The starting design is a nanobody that sits against a set of β-strands on PHIKZ186, with CDR2 along one strand and CDR1 and CDR3 lying over the others.

Target sequence: MSIETTKKFIETHNLNEKVSMSDAGVFEIPDGLFEEVVLQPAGVTAEQYAQVHEGAGQLAAAVSYVFAEKAAPYMKENESIAELGYSYNAGGATVSGIIDRSGALVTVVDTKYKSSAMTDVVESVASFFEDVNS

Starting nanobody: QVQLVESGGGSVQAGGSLRLSCAASGSGFRFLIMGWYRQAPGKQRELVAAINSGGGTNYADFVKGRFTISRDNAKNTVYLQMNSLKPEDTAVYYCKAYVSPEDRPGVFYSYWGQGTQVTVSS

Predicted complex (target, then binder):
């Protein structure tokens, strides 16, 4: 059920259009995404963001899901790439992740951004990679 | 290039503690994620803990608060404090770093250490 919450969040914020995989294999996340999606709707500054708990976790999960979804076809087209990663700033904290050709996703986030949504994403995204090595 | 050197492995009794260190060498790189994986005989390599440059962490469920990952950014060194060790923790522990060259942001490389043995006896 919580993966469907993540998918809805992706749609609500048009994340598939906002983030992309470049031809060079860089997962591009626009500056200010955290502010737009998390801080502005919550009405807080970056200094107050410690009070924004659910939105930060939801964005981290959503970015990881879209990353994995776009990484799979990139790795299929680029067989020499063993791993891909991403990183972005979330109010002075760093959110990052790395995925291999099997779809084993490791996300690295501050404790306050941890969520069950992220756990569900990590468990779900391997299915994108079923034919990457075929 | 980047080289990773693990230290601190060894033998300890169940309930004991060990501190693993991984020193990264190589100038001109940003160390985005550093962490520890382990591999027990007959099992696949599995994540233990990871930390990013901003201090964010990931711990495997089996850690259950017993291990703590930390890093010294000035030394490009990552540590794994392992407390309340169990025989099930017996494995080769590998350091891993995911890095980007400072002059080519957006290009990423992974490096592995050679591993250090941890043996926990009952």
């Amino acid at each position: 059920m919580s993966i469907e919450t993540t998918k809805k969040f992706i749609e609500t914020h048009n994340l598939n259009e906002k983030v992309s995989m470049s031809d060079a294999g860089v997962f591009e996340i626009p500056d200010g995404l955290f502010e737009e999606v998390v801080l502005q709707p919550a009405g807080v500054t970056a200094e107050q963001y410690a009070q924004v708990h659910e939105g930060a976790g939801q964005l981290a999960a959503a970015v990881s899901y879209v990353f994995a979804e776009k990484a799979a076809p990139y790795m299929k087209e680029n067989e020499s790439i063993a791993e891909l990663g991403y990183s972005y700033n979330a109010g002075g904290a760093t959110v990052s992740g790395i995925i291999d050709r099997s779809g084993a996703l490791v996300t690295v986030v501050d404790t306050k951004y941890k969520s069950s949504a992220m756990t569900d994403v990590v468990e779900s995204v391997a299915s994108f990679f079923e034919d990457v090595n075929s | 290039q980047v080289q990773l050197v693990e230290s601190g492995g060894g033998s300890v009794q169940a309930g004991g503690s060990l501190r693993l260190s991984c020193a990264a060498s190589g100038s001109g790189f940003r160390f985005l994620i550093m962490g520890w994986y382990r591999q027990a005989p007959g099992k696949q390599r599995e994540l233990v803990a990871a930390i990013n440059s901003g201090g964010g962490t990931n711990y495997a469920d089996f850690v259950k608060g017993r291990f703590t990952i930390s890093r010294d950014n000035a030394k490009n060194t990552v540590y794994l404090q392992m407390n309340s060790l169990k025989p099930e923790d017996t494995a080769v522990y590998y350091c891993k770093a995911y890095v980007s060259p400072e002059d080519r942001p957006g290009v990423f490389y992974s490096y592995w250490g050679q591993g250090t043995q941890v043996t926990v006896s009952s």

Every structure and outcome here is a model's prediction, plausible but untested by experiment. Numbering is sequential along each chain and follows no antibody scheme.

In CDR2, Asn52 hydrogen-bonds to target Ser96 and to the backbone of target Thr94 and Val108, packing against the latter two. Binder Thr57 pairs backbone to backbone with target Val109, and binder Asn58 bonds to the backbone of target Thr107. Ile33 of CDR1 rests on target Ser96, Gly97, Ile98 and Val108, while framework Leu47 meets target Val106. In CDR3, Tyr98 lies against target Gly85 and Ile98 and bonds to that glycine's backbone. Binder Lys96 and Ser110 engage target Glu83 through a salt bridge and a hydrogen bond, respectively.

Each mutant is built on and compared with the baseline, the best design so far. All edits are to the binder.

## Positions 52 and 57

With p.Asn52Thr and p.Thr57Tyr, predicted affinity falls sharply. The mutant cannot be placed reliably, so its contacts are unknown. Threonine is probably too short to reproduce the asparagine's hydrogen bonds, but the bulky tyrosine may share the blame.

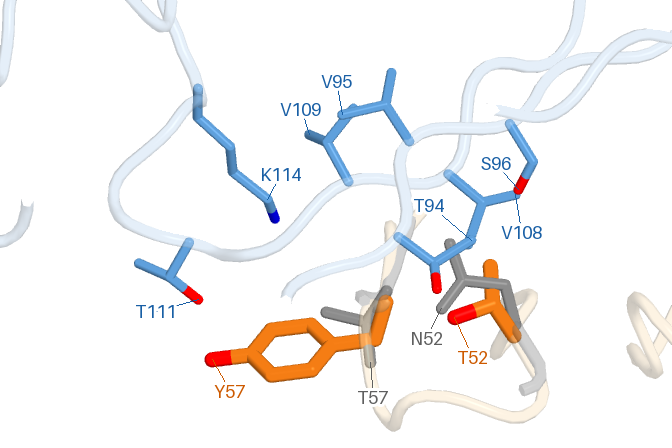
Edits p.Asn52Thr and p.Thr57Tyr overlaid on the baseline pose, with old side chains gray, new ones orange and target residues, including Thr94, Ser96, Val108 and Val109, blue. The close-ups each come from a single predicted structure, whose polar contacts are dashed; the discussion ignores those that don't recur across predictions.

## Position 52

The single edit p.Asn52Ser scores below the baseline, and its pose is uncertain. Serine is still polar, but one hydroxyl is unlikely to bridge target Thr94, Ser96 and Val108 as an amide can, with its separate donor and acceptor.

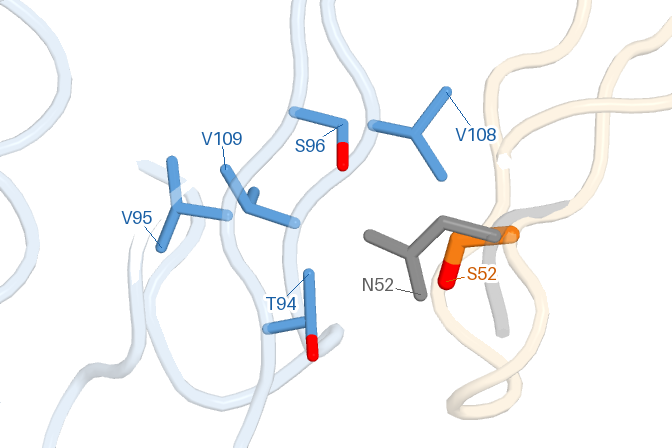
Edit p.Asn52Ser beside target Thr94, Ser96 and Val108.

## Position 33

Predicted affinity falls with p.Ile33Tyr. Isoleucine fits against target Ser96, Gly97, Ile98 and Val108, whereas the mutant finds no dependable placement. A phenol ring is probably more than this space can hold.

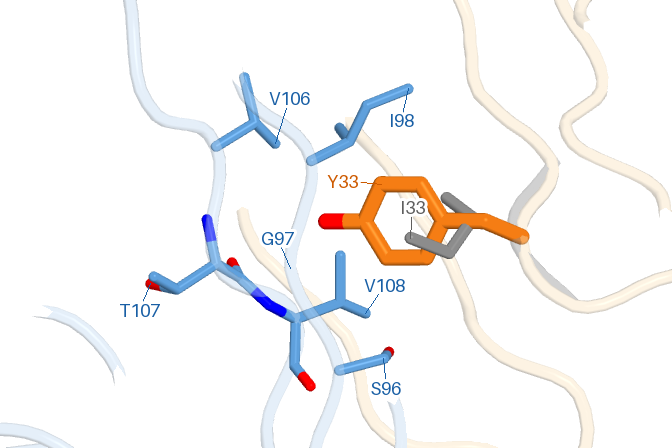
Edit p.Ile33Tyr overlaid on the baseline pose, near target Ser96, Gly97, Ile98 and Val108.

## Positions 52 and 54

Combining p.Asn52Ser with p.Gly54Pro gives a mutant that scores far below the baseline. No clear pose emerges. Binder Gly54 only grazes target Thr94, yet the loss exceeds that of the serine alone, suggesting that proline's constrained backbone adds a penalty in CDR2.

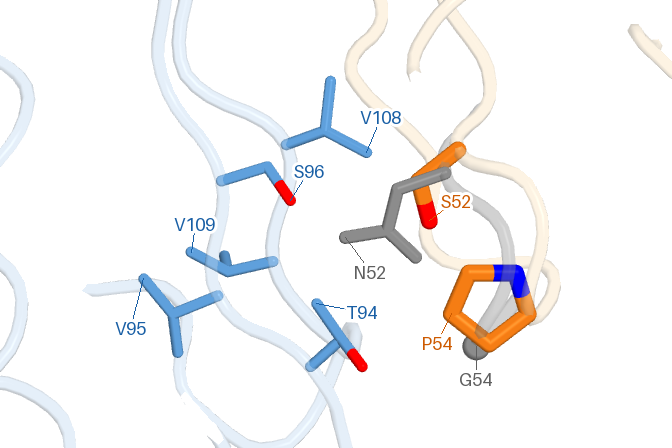
Edits p.Asn52Ser and p.Gly54Pro with target Thr94, Ser96 and Val108.

## Position 96

After p.Lys96Ser, predicted affinity is essentially unchanged. The salt bridge to target Glu83 disappears and serine makes no lasting contact in its place. The ion pair seems to contribute little, perhaps because its attraction barely repays the cost of shedding water. The baseline keeps lysine.

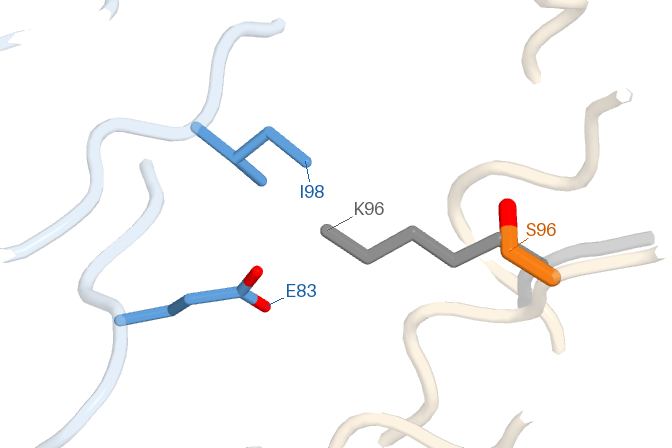
Edit p.Lys96Ser near target Glu83 and Ile98.

## Positions 57 and 98

The mutant carrying p.Thr57Glu and p.Tyr98Val scores about level with the baseline. Glutamate preserves the bond to target Val109, as a main-chain interaction allows. Valine still touches target Ile98 but gives up the bond and packing to target Gly85, while binder Phe108 gains contact with target Tyr86. These changes may offset each other; neither edit is carried forward.

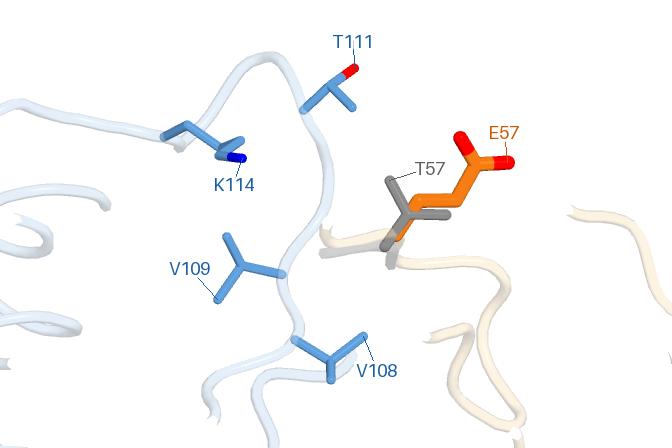
Edit p.Thr57Glu alongside target Val108, Val109, Thr111 and Lys114.

## Positions 52 and 106

Together, p.Asn52His and p.Gly106Tyr bring a large fall in predicted affinity. There is no trustworthy pose to inspect. Histidine may not fit the asparagine's hydrogen-bond geometry, and tyrosine adds bulk where glycine only brushes target Val26. The two effects cannot be separated.

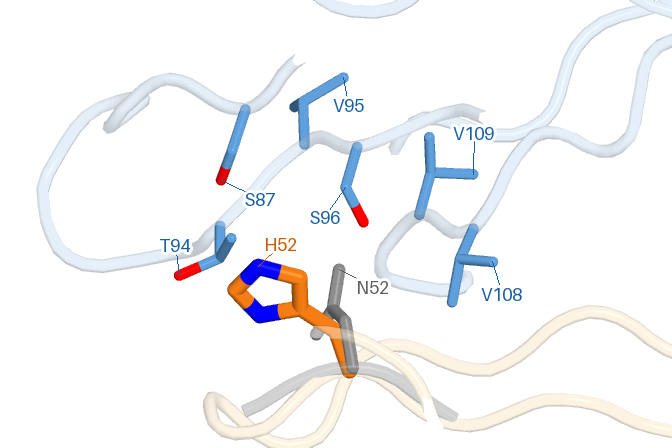
Edit p.Asn52His overlaid on the baseline pose, among target Thr94, Ser96 and Val108.

## Positions 33 and 110

The pair p.Ile33Leu and p.Ser110Tyr scores below the baseline, leaving the binding mode unresolved. Leucine branches differently from isoleucine and may sit less well around target Ile98. Alternatively, tyrosine may be too large to replace the serine that bonds to target Glu83.

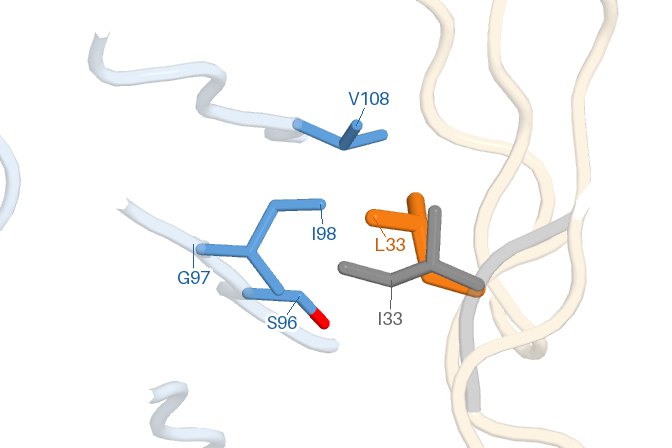
Edit p.Ile33Leu with target Ser96, Gly97, Ile98 and Val108.

## Positions 104 and 108

With p.Arg104Gly and p.Phe108Trp, predicted affinity rises sharply. Binder position 104 has no stable target contact before or after. At binder position 108, phenylalanine merely skims target Gly85, whereas tryptophan lies across target Gly85, Tyr86 and Ile98. A glycine in a strand leaves an open patch suited to a broad, flat ring, so the indole is the likelier contributor, although this mutant does not isolate it.

Nearby contacts shift too. Binder Tyr98 leaves target Gly85 to pack against and hydrogen-bond with target Glu83, and binder Ile33 loses touch with target Gly97. Both edits enter the baseline.

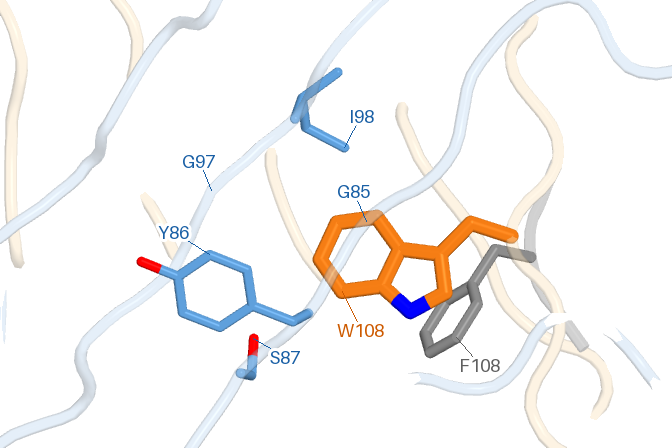
Edit p.Phe108Trp over target Gly85, Tyr86 and Ile98.

## Position 98

Against this new baseline, p.Tyr98Leu causes a steep fall in predicted affinity. Leucine retains contact with target Ile98 but loses both the hydrogen bond and the packing with target Glu83. Valine, also aliphatic, is tolerated here in the earlier double mutant, so the tyrosine's importance probably depends on context, growing once it turns toward the glutamate.

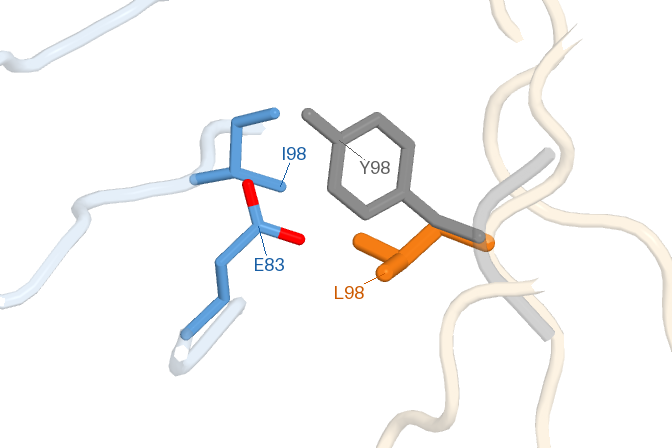
Edit p.Tyr98Leu beside target Glu83 and Ile98.

## Positions 54 and 56

The mutant with p.Gly54Arg and p.Gly56Leu scores far below the baseline and has no convincing pose. The original contacts are light: binder Gly54 with target Thr94, and binder Gly56 with target Val108, Val109 and Asp110. The glycines may matter because they let CDR2 turn tightly and approach closely.

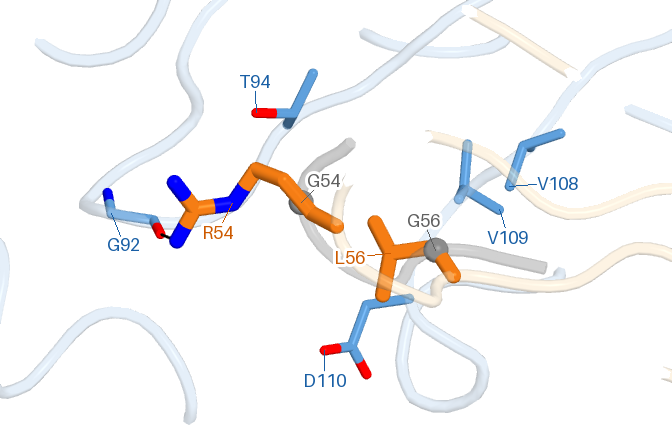
Edits p.Gly54Arg and p.Gly56Leu near target Thr94, Val108, Val109 and Asp110.

## Position 33 revisited

Predicted affinity rises with p.Ile33Val. Valine keeps the packing against target Ile98 and drops that against target Ser96 and Val108, so the contacts alone do not explain the gain. Possibly a smaller side chain that is still β-branched lets the neighbouring residues settle more comfortably. This edit joins the baseline.

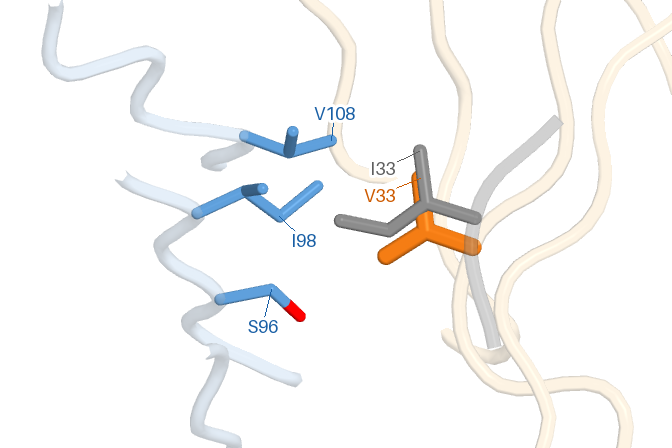
Edit p.Ile33Val with target Ser96, Ile98 and Val108.

## Position 54

On its own, p.Gly54Asp scores far below the baseline. The glancing contact with target Thr94 gives way to an ill-defined complex. Proline, arginine and now aspartate all accompany large losses here, which points toward a need for glycine's small size or backbone freedom more than any charge preference.

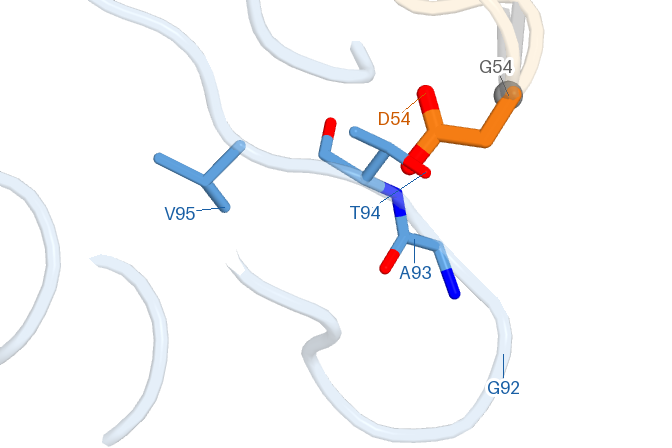
Edit p.Gly54Asp overlaid on the baseline pose, near target Gly92, Ala93, Thr94 and Val95.

## Position 56

Introducing p.Gly56Val makes predicted affinity fall heavily, and the nanobody's position becomes uncertain. Glycine lies close to target Val108, Val109 and Asp110. A branched side chain could crowd that stretch or distort the loop, disturbing the backbone pairing of neighbouring binder Thr57.

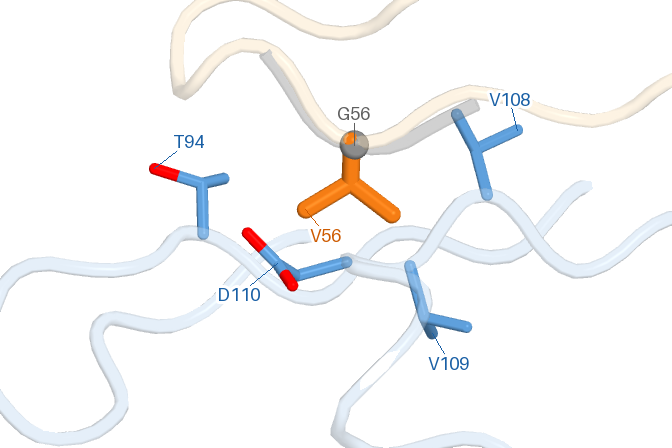
Edit p.Gly56Val overlaid on the baseline pose, beside target Val108, Val109 and Asp110.

## Position 108

The reversion p.Trp108Phe scores far below the baseline. Phenylalanine here reaches the same target residues, Gly85, Tyr86 and Ile98, and binder Val107 even gains a contact with target Gly25, so the contact partners do not account for the loss. The larger indole presumably covers the patch more fully. Because binder Gly104 remains, this mutant isolates the tryptophan's importance, and tryptophan stays.

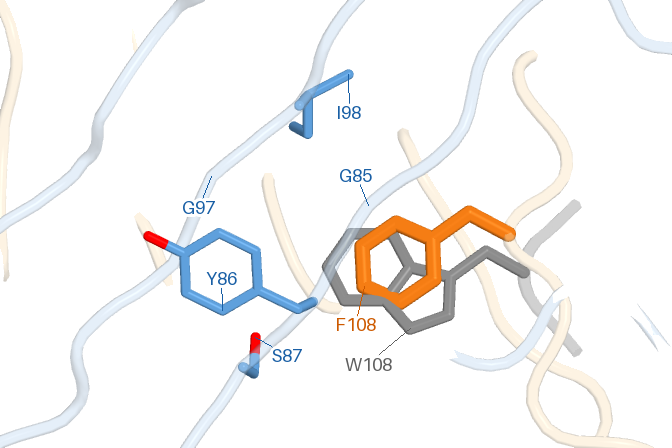
Edit p.Trp108Phe over target Gly85, Tyr86 and Ile98.

## The resulting design

The best design carries p.Ile33Val, p.Arg104Gly and p.Phe108Trp. It scores far above the start, and its interface is predicted with moderate confidence.

Final nanobody: QVQLVESGGGSVQAGGSLRLSCAASGSGFRFLVMGWYRQAPGKQRELVAAINSGGGTNYADFVKGRFTISRDNAKNTVYLQMNSLKPEDTAVYYCKAYVSPEDGPGVWYSYWGQGTQVTVSS

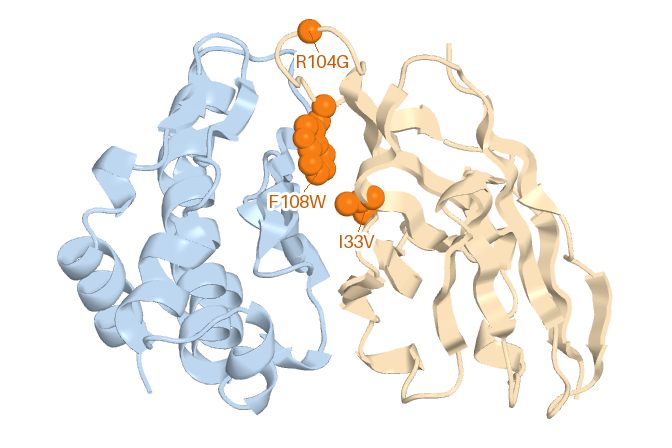
The final complex, with the target pale blue, the binder pale orange and side chains that differ from the start as orange spheres.

## What this target wants

The predictions favor a broad aromatic side chain over target Gly85, Tyr86 and Ile98, with tryptophan strongly preferred to phenylalanine at binder position 108. Alongside it they favor binder Tyr98, which both packs and hydrogen-bonds at target Glu83, and a compact hydrophobic residue at binder position 33, where valine is the best of those tried.

In CDR2 they favor keeping the amide of Asn52 and the glycines at 54 and 56. Binder position 57 bonds through its backbone and appears more permissive. The salt bridge from binder Lys96 looks dispensable, at least in the starting design, and the separate value of binder Gly104 is unknown. Binder Leu47, Asn58 and Val107 also touch the target in the final model but remain untested.

The changes to avoid, by these predictions, are replacing binder Asn52, adding side chains at the two CDR2 glycines tested, putting a bulky ring at binder position 33, and shrinking either Tyr98 or Trp108 of the binder once both are in place.